The target is 6-pyruvoyl tetrahydropterin synthase from Archaea.

Target sequence: MQVKMDGWQAGLRFSAAHFIPSHNKCSRLHGHDYAIMVRIWGDPVDGIVVDYDDITRYVMSIIGVMDHKLLIPIRSDVIKHVCRNGVCEISYNDKKLSVAESDVCLCDTTSSSSEDLSKHISMKLAEKLKDAKNVKGLEIGVQEGPGQGAYSEVIINE

Starting minibinder sequence: GRRPRLRIRANGRTYDVEVEAVQAKAYRFRRMTIVRLTIAYSVLDADGEPTEEATQTFVLVVFDDGSVEFGEGQAIELIN

Predicted complex (target, then binder):
Amino acid sequence: MQVKMDGWQAGLRFSAAHFIPSHNKCSRLHGHDYAIMVRIWGDPVDGIVVDYDDITRYVMSIIGVMDHKLLIPIRSDVIKHVCRNGVCEISYNDKKLSVAESDVCLCDTTSSSSEDLSKHISMKLAEKLKDAKNVKGLEIGVQEGPGQGAYSEVIINE
Amino acid sequence: GRRPRLRIRANGRTYDVEVEAVQAKAYRFRRMTIVRLTIAYSVLDADGEPTEEATQTFVLVVFDDGSVEFGEGQAIELIN
């Protein structure tokens, strides 16, 4: 049995700025309106796999720290950052940015691609659901606009 | 007077801070309230003395039953 939430319709969305240093066009600072596609499967308990309000709460707590932020992947080999006195100095590919620290999200990822964001969010949601023994797995899609995105799957409680 | 002191966690780091200002903005989202809490603070050193000043935004997801979920990797704890 599976449950699904379409983040565009359900409001599981955030806006963020980012760049991908290894890309031609996407190495420039730009932004997206992101939506989270959720699929969770398992064995129902009292007719329910997972409460939709719990999915919403967990996803909003995970993505809420990214909303209206510049995403900086802290495990990147290319992007360097130093945050002092309320300002983050960021450099990559001979480019430099100076951004208010409160406008930055330091993400525990290797990049801010939809692929790495979907892996990150799926792992965090799996941690939230680890004690729900009836839940067998989940899939998170991170879409950078309607109809295109990357998807990551996590198997739990086998 | 006496300003509140907090232990805060955000962006993979934990700080003891003295609060300078707090601003909260909240909105309803489905059956919950999303609170964006902006704290301006002074970072406290090992001796409890204020050092650099900074600002951080925290996310709280407040459910109708009063339960609170902090934004991912975030925490706030009052200390004396």

Every structure and every verdict on binding here comes from computation rather than experiment.

## Phe29 and Gly71

What happens with arginine in place of the binder's Phe29 and serine in place of its Gly71? The variant ranks far lower than the starting design, and it cannot be placed reliably on the target. Phe29, on strand 2, originally rests against the target's Gly11, Thr56 and Met60, while loop residue Gly71 skims the target's Ser61 and Val65. A charge may suit the first patch poorly and a side chain may crowd the second, but this variant cannot separate the effects.

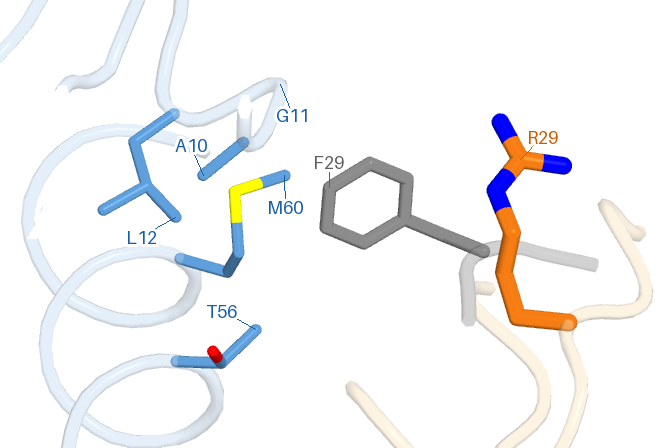
Arginine in place of Phe29, overlaid on the earlier pose, with the old side chain gray, the new one orange and target residues, including Gly11, Thr56 and Met60, blue. These views use one predicted model apiece and draw its polar contacts as dashes; the text counts only contacts that most of the models share.

## Gly71

How does tyrosine in place of Gly71 fare? It ranks far lower, again with no dependable binding pose. Glycine lies near the target's Ser61 and Val65 without a side chain, so a bulky ring probably has nowhere to go.

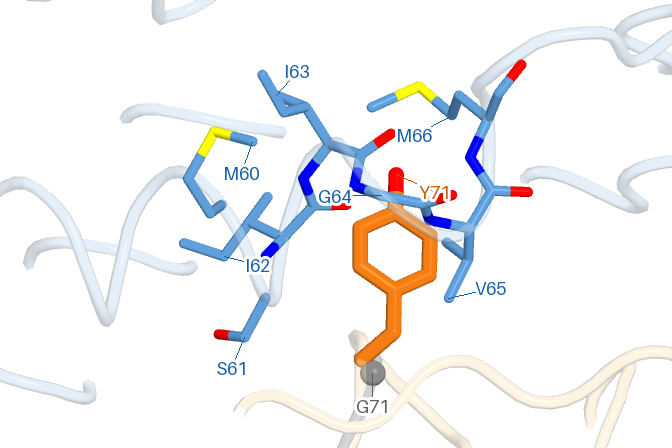
Tyrosine in place of Gly71, overlaid on the earlier pose beside target residues Met60 through Met66.

## Met32

What does aspartate in place of Met32 do? The ranking hardly moves, and the starting design remains the running best. On strand 3, methionine lies against the target's Thr56 and Arg57. Aspartate loses the threonine contact but forms a salt bridge with the arginine, apparently an even trade. Nearby, the binder's Arg30 exchanges a hydrogen bond to the backbone of the target's Ala10 for a salt bridge with its Asp53.

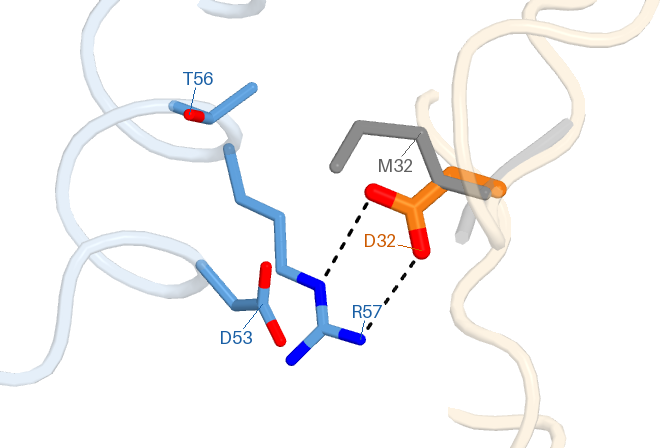
Aspartate in place of Met32, with the target's Asp53, Thr56 and Arg57.

## Thr57

What about glutamate in place of Thr57, on strand 4? This variant ranks higher and becomes the running best. Threonine only grazes the target's Lys69, whereas the longer, negatively charged glutamate forms a salt bridge with it. The binder's Arg36 also ends up near that lysine, but the new pairing seems to outweigh any repulsion between the positive charges.

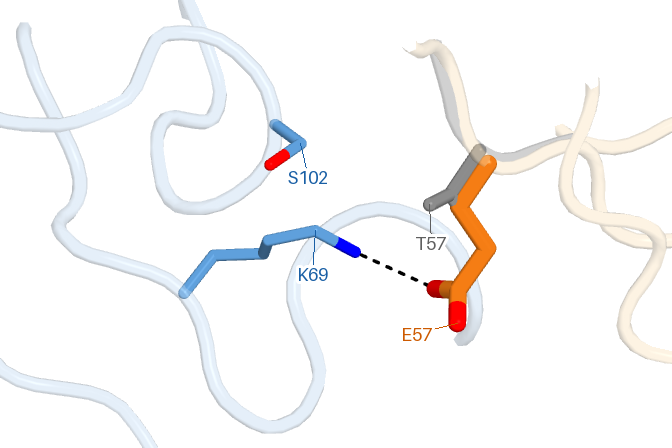
Glutamate in place of Thr57, with the target's Lys69 and Ser102.

## Arg31

Does lysine in place of Arg31 make a difference? It ranks about level with the running best and is set aside. In the running best, this loop arginine just brushes the target's Asp53; lysine settles against it and makes a salt bridge. Arginine forms that bridge in the starting model too, so the two may be interchangeable here.

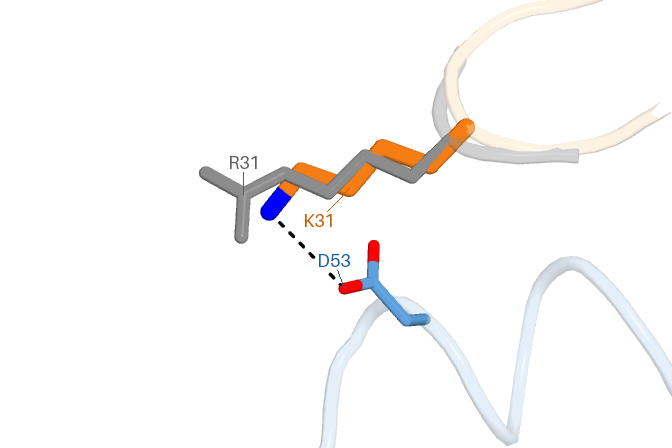
Lysine in place of Arg31, with the target's Asp53.

## Ala10

How does the binder respond to valine in place of its Ala10? Its rank is essentially unchanged, so alanine stays. Neither side chain makes a lasting target contact from this spot on strand 1, which probably leaves the extra bulk nothing to contribute.

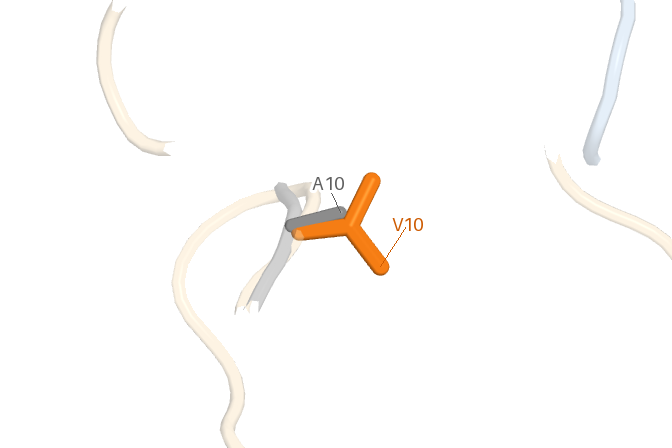
Valine in place of the binder's Ala10, with no target residue close enough to draw.

## Asn11

What comes of tyrosine in place of Asn11? The result is a near tie, and the running best keeps asparagine. Both loop residues lean on the target's Leu106. Tyrosine adds a hydrogen bond to the backbone of the target's Val104, and the binder's Arg36 no longer sits close to the target's Lys69, yet these apparent gains do not show in the ranking.

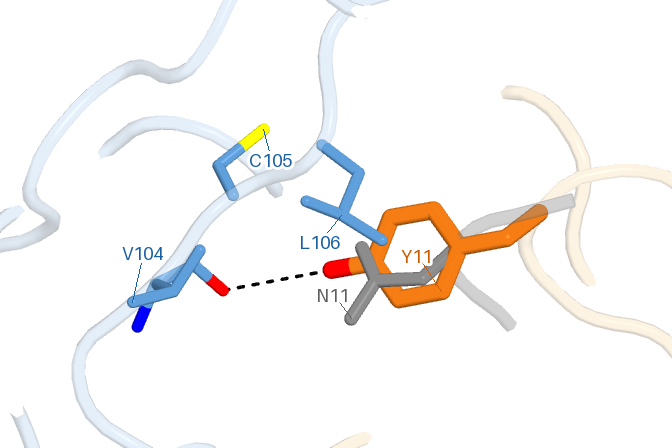
Tyrosine in place of Asn11, with the target's Val104, Cys105 and Leu106.

## Tyr15

Where does arginine in place of Tyr15 leave the design? It ranks higher, and the mutation is carried forward. Tyrosine on strand 2 has no consistent target contact, while arginine just reaches the target's Glu101. The binder's Arg13 now forms a salt bridge with that glutamate, and its Asn11 gains a hydrogen bond to the backbone of the target's Val104. The benefit may come from extra positive charge near an acid, together with better seating of the neighbors.

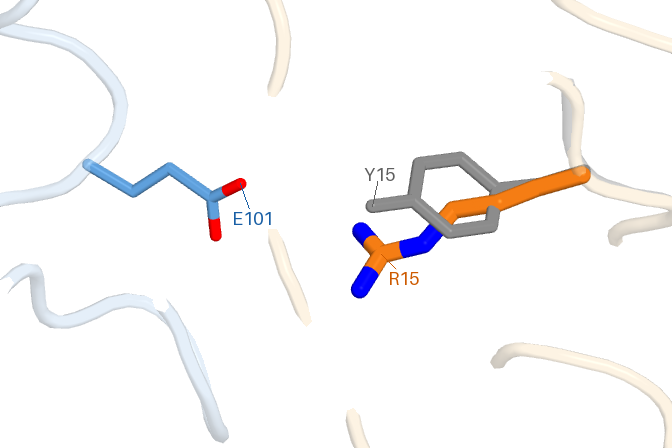
Arginine in place of Tyr15, with the target's Glu101.

## Gly12 and Met32

What if the binder has tyrosine in place of Gly12 and phenylalanine in place of Met32? The pair ranks about the same, and neither is kept. Tyrosine brings a previously idle loop position against the target's Ile74 and Leu106. Phenylalanine still meets the target's Arg57 but swaps its Thr56 for Asp53. Other contacts come and go, with the binder's Phe29 and Val61 both losing some packing, so gains and losses may cancel.

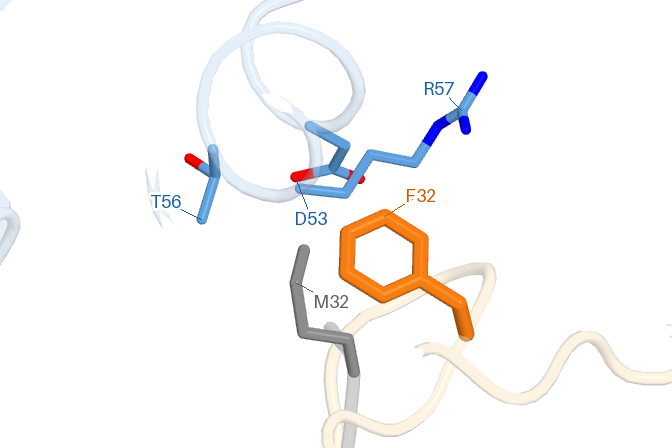
Phenylalanine in place of Met32, with the target's Asp53, Thr56 and Arg57.

## Arg30

What is the effect of proline in place of Arg30? The variant ranks far below the running best. Arginine makes only light contact with the target's Met5, Ala10 and Thr56, and proline holds none of it. Among other shifts, the binder's Phe29 loses the target's Gly11, and the binder's Glu72 loses the target's Ile62. Proline restricts the backbone, so it may distort the loop that helps position Phe29.

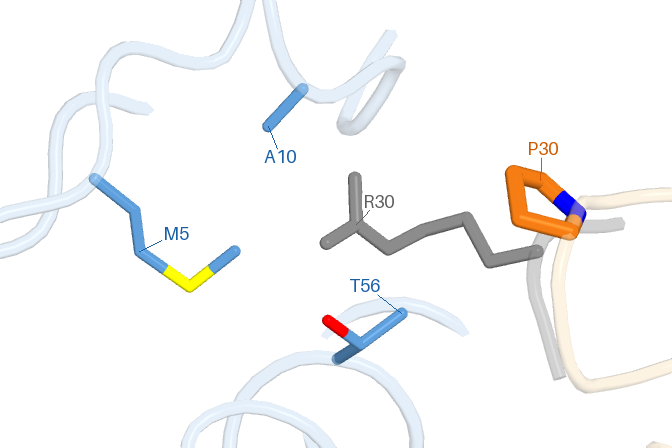
Proline in place of Arg30, with the target's Met5, Ala10 and Thr56.

## Glu52 and Glu72

How do methionine in place of Glu52 and asparagine in place of Glu72 fare together? They rank lower. On strand 4, Glu52 lies against the target's Asn85 and hydrogen bonds to its backbone, while methionine hardly reaches it. In the loop, Asn72 preserves the backbone hydrogen bond to the target's Ser61 and the packing against its Ile62 and Lys124, but loses the salt bridge to that lysine. Either lost polar link could explain the drop.

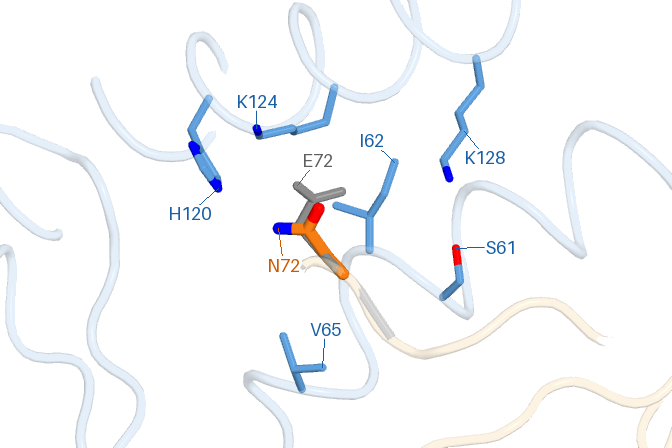
Asparagine in place of Glu72, with target residues including Ser61, Ile62, Lys124 and Lys128.

## Phe29

And alanine in place of Phe29? This variant ranks far lower. A methyl group cannot cover the target's Gly11, Thr56 and Met60 as the ring does, and the binder's Glu72 also slips off the target's Ile62. With no accompanying mutation, the result points to Phe29 as a hydrophobic anchor of the predicted interface.

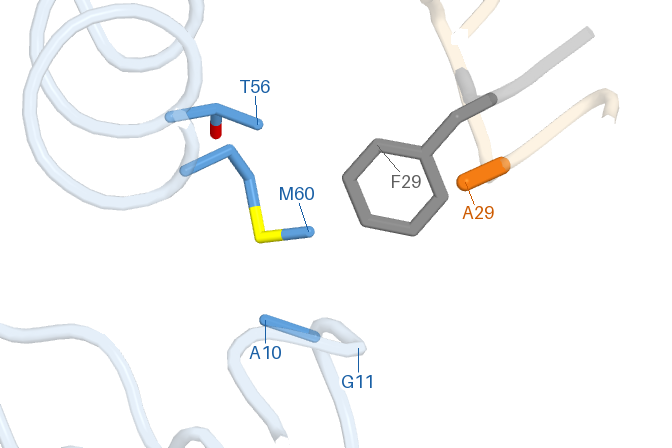
Alanine in place of Phe29, with the target's Ala10, Gly11, Thr56 and Met60.

## Arg31 and Val61

What happens when lysine in place of Arg31 joins leucine in place of Val61? The combination ranks higher and takes over as the running best. Lysine keeps arginine's packing and salt bridge with the target's Asp53. Leucine, on strand 4, stays against the target's Arg57 and Ser61 but leaves its Met60.

The surrounding charges rearrange: the binder's Glu69 moves its salt bridge from the target's Lys128 to Arg57, and the binder's Glu72 picks up Lys128. Since lysine alone made little difference earlier, leucine is the likelier cause, though it is not tested by itself.

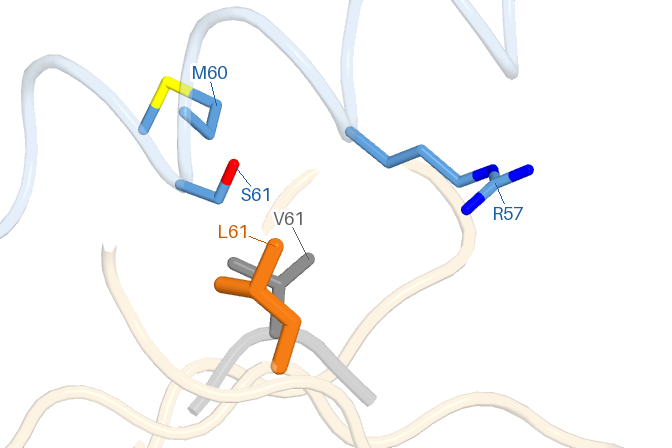
Leucine in place of Val61, with the target's Arg57, Met60 and Ser61.

## Glu52

Does aspartate in place of Glu52 change anything? The rank holds roughly steady, and glutamate stays. The shorter acid still rests on the target's Asn85 but gives up the hydrogen bond to its backbone, suggesting that this bond contributes little.

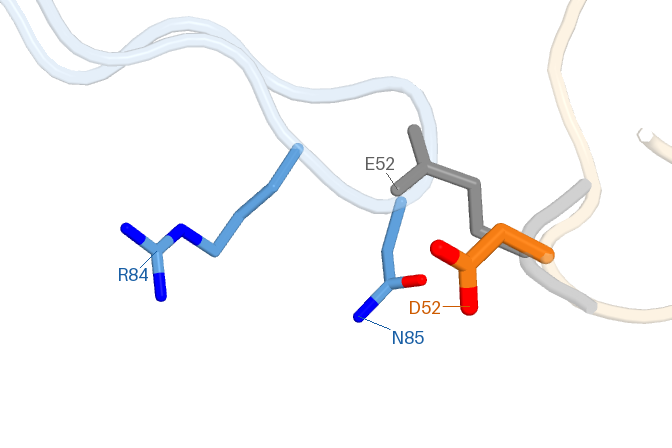
Aspartate in place of Glu52, with the target's Arg84 and Asn85.

## Gly1 and Ile34

What do serine in place of Gly1 and phenylalanine in place of Ile34 bring? Together they rank lower than the running best. Position 1 has no stable target contact either way. On strand 3, isoleucine only skims the target's Met60, while phenylalanine presses against it. The contacts do not explain the decline.

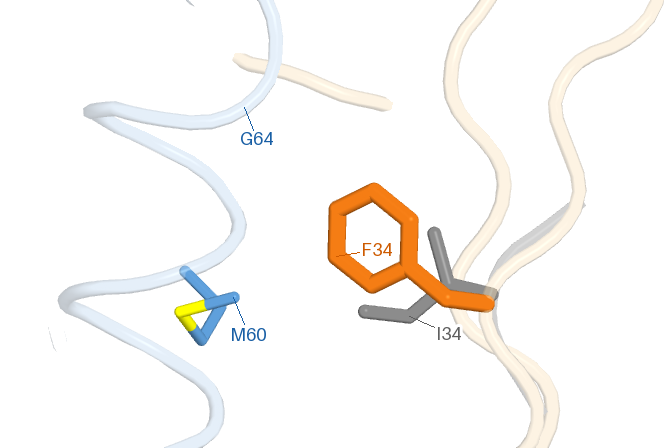
Phenylalanine in place of Ile34, with the target's Met60 and Gly64.

## Glu69 and Gly71

How about leucine in place of Glu69, with serine in place of Gly71? The design ranks lower. On strand 5, leucine gives up glutamate's salt bridge with the target's Arg57 and lies against its Ser61 instead. Serine, like glycine, makes only glancing contact. The binder's Leu61 gains some packing while its Met32 and Val59 lose some. The missing charge, crowding at position 71, or both could be responsible.

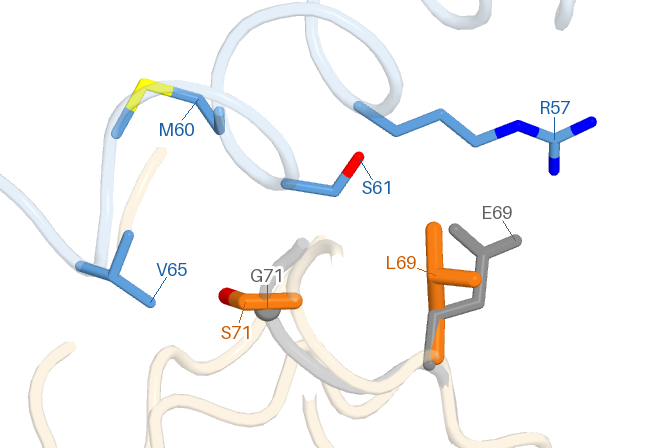
Leucine in place of Glu69 and serine in place of Gly71, with the target's Arg57, Met60, Ser61 and Val65.

## Asn11 and Arg15

What follows from aspartate in place of Asn11 and phenylalanine in place of Arg15? This pair ranks lower. Aspartate still touches the target's Leu106 but loses the hydrogen bonds to the target backbone there and at Val104, perhaps because it lacks asparagine's donor group. Phenylalanine abandons the salt bridge with the target's Glu101. Both losses are plausible causes.

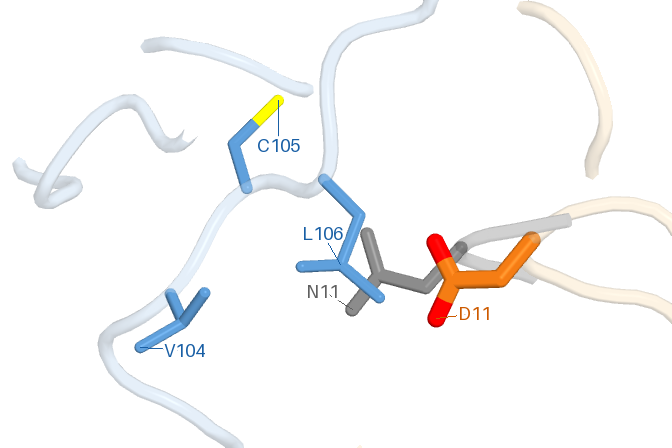
Aspartate in place of Asn11, with the target's Val104, Cys105 and Leu106.

## Arg13

How does glycine in place of Arg13 compare? It ranks about even, and the running best stands. This strand 2 position loses its salt bridge with the target's Glu101, but the binder's Arg15 pairs with the same glutamate and may be enough.

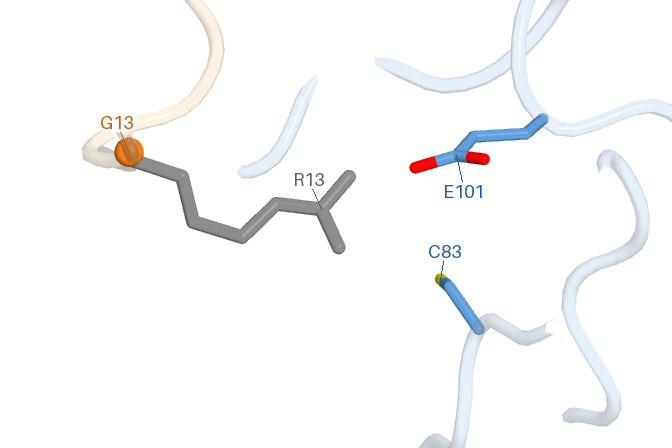
Glycine in place of Arg13, with the target's Cys83 and Glu101.

## What this target wants

The best design overall has arginine in place of Tyr15, lysine in place of Arg31, glutamate in place of Thr57 and leucine in place of Val61. It ranks far higher than the start, with a confidently predicted interface.

Final sequence: GRRPRLRIRANGRTRDVEVEAVQAKAYRFRKMTIVRLTIAYSVLDADGEPTEEATQEFVLLVFDDGSVEFGEGQAIELIN

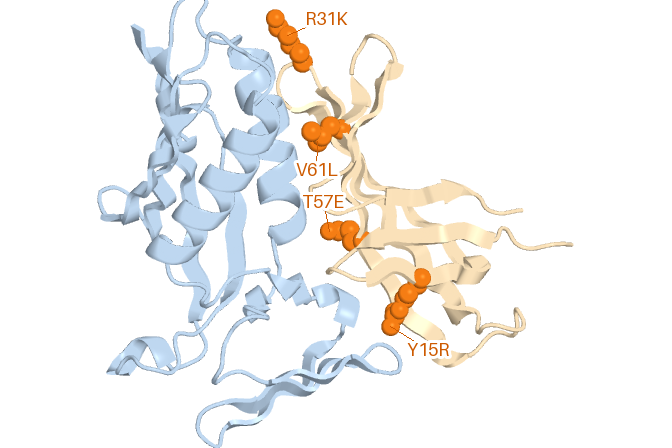
The whole final complex, with the target pale blue, the binder pale orange and side chains that differ from the start as orange spheres.

The predictions favor a hydrophobic center against the target's helix from Thr56 to Val65. The binder's aromatic Phe29 is the clearest anchor, with Met32, Val59 and Leu61 packing alongside and tiny Gly71 apparently allowing a close approach.

Around that center, they favor complementary charges. Acids at binder positions 57, 69 and 72 face, respectively, the target's Lys69, its Arg57, and its Lys124 and Lys128. Basic side chains at binder positions 15 and 31 face the target's Glu101 and Asp53. The binder's neutral Asn11 adds hydrogen bonds to the backbone of a target strand.

The models argue most strongly against shrinking Phe29, putting proline at position 30 or adding a bulky ring at 71. Variants that remove the charge at 15, 69 or 72 also rank lower, though each carries a second mutation. Extra aromatic rings at 11, 12, 32 or 34 bring no gain in the variants tried, so a new contact does not by itself mean stronger predicted binding.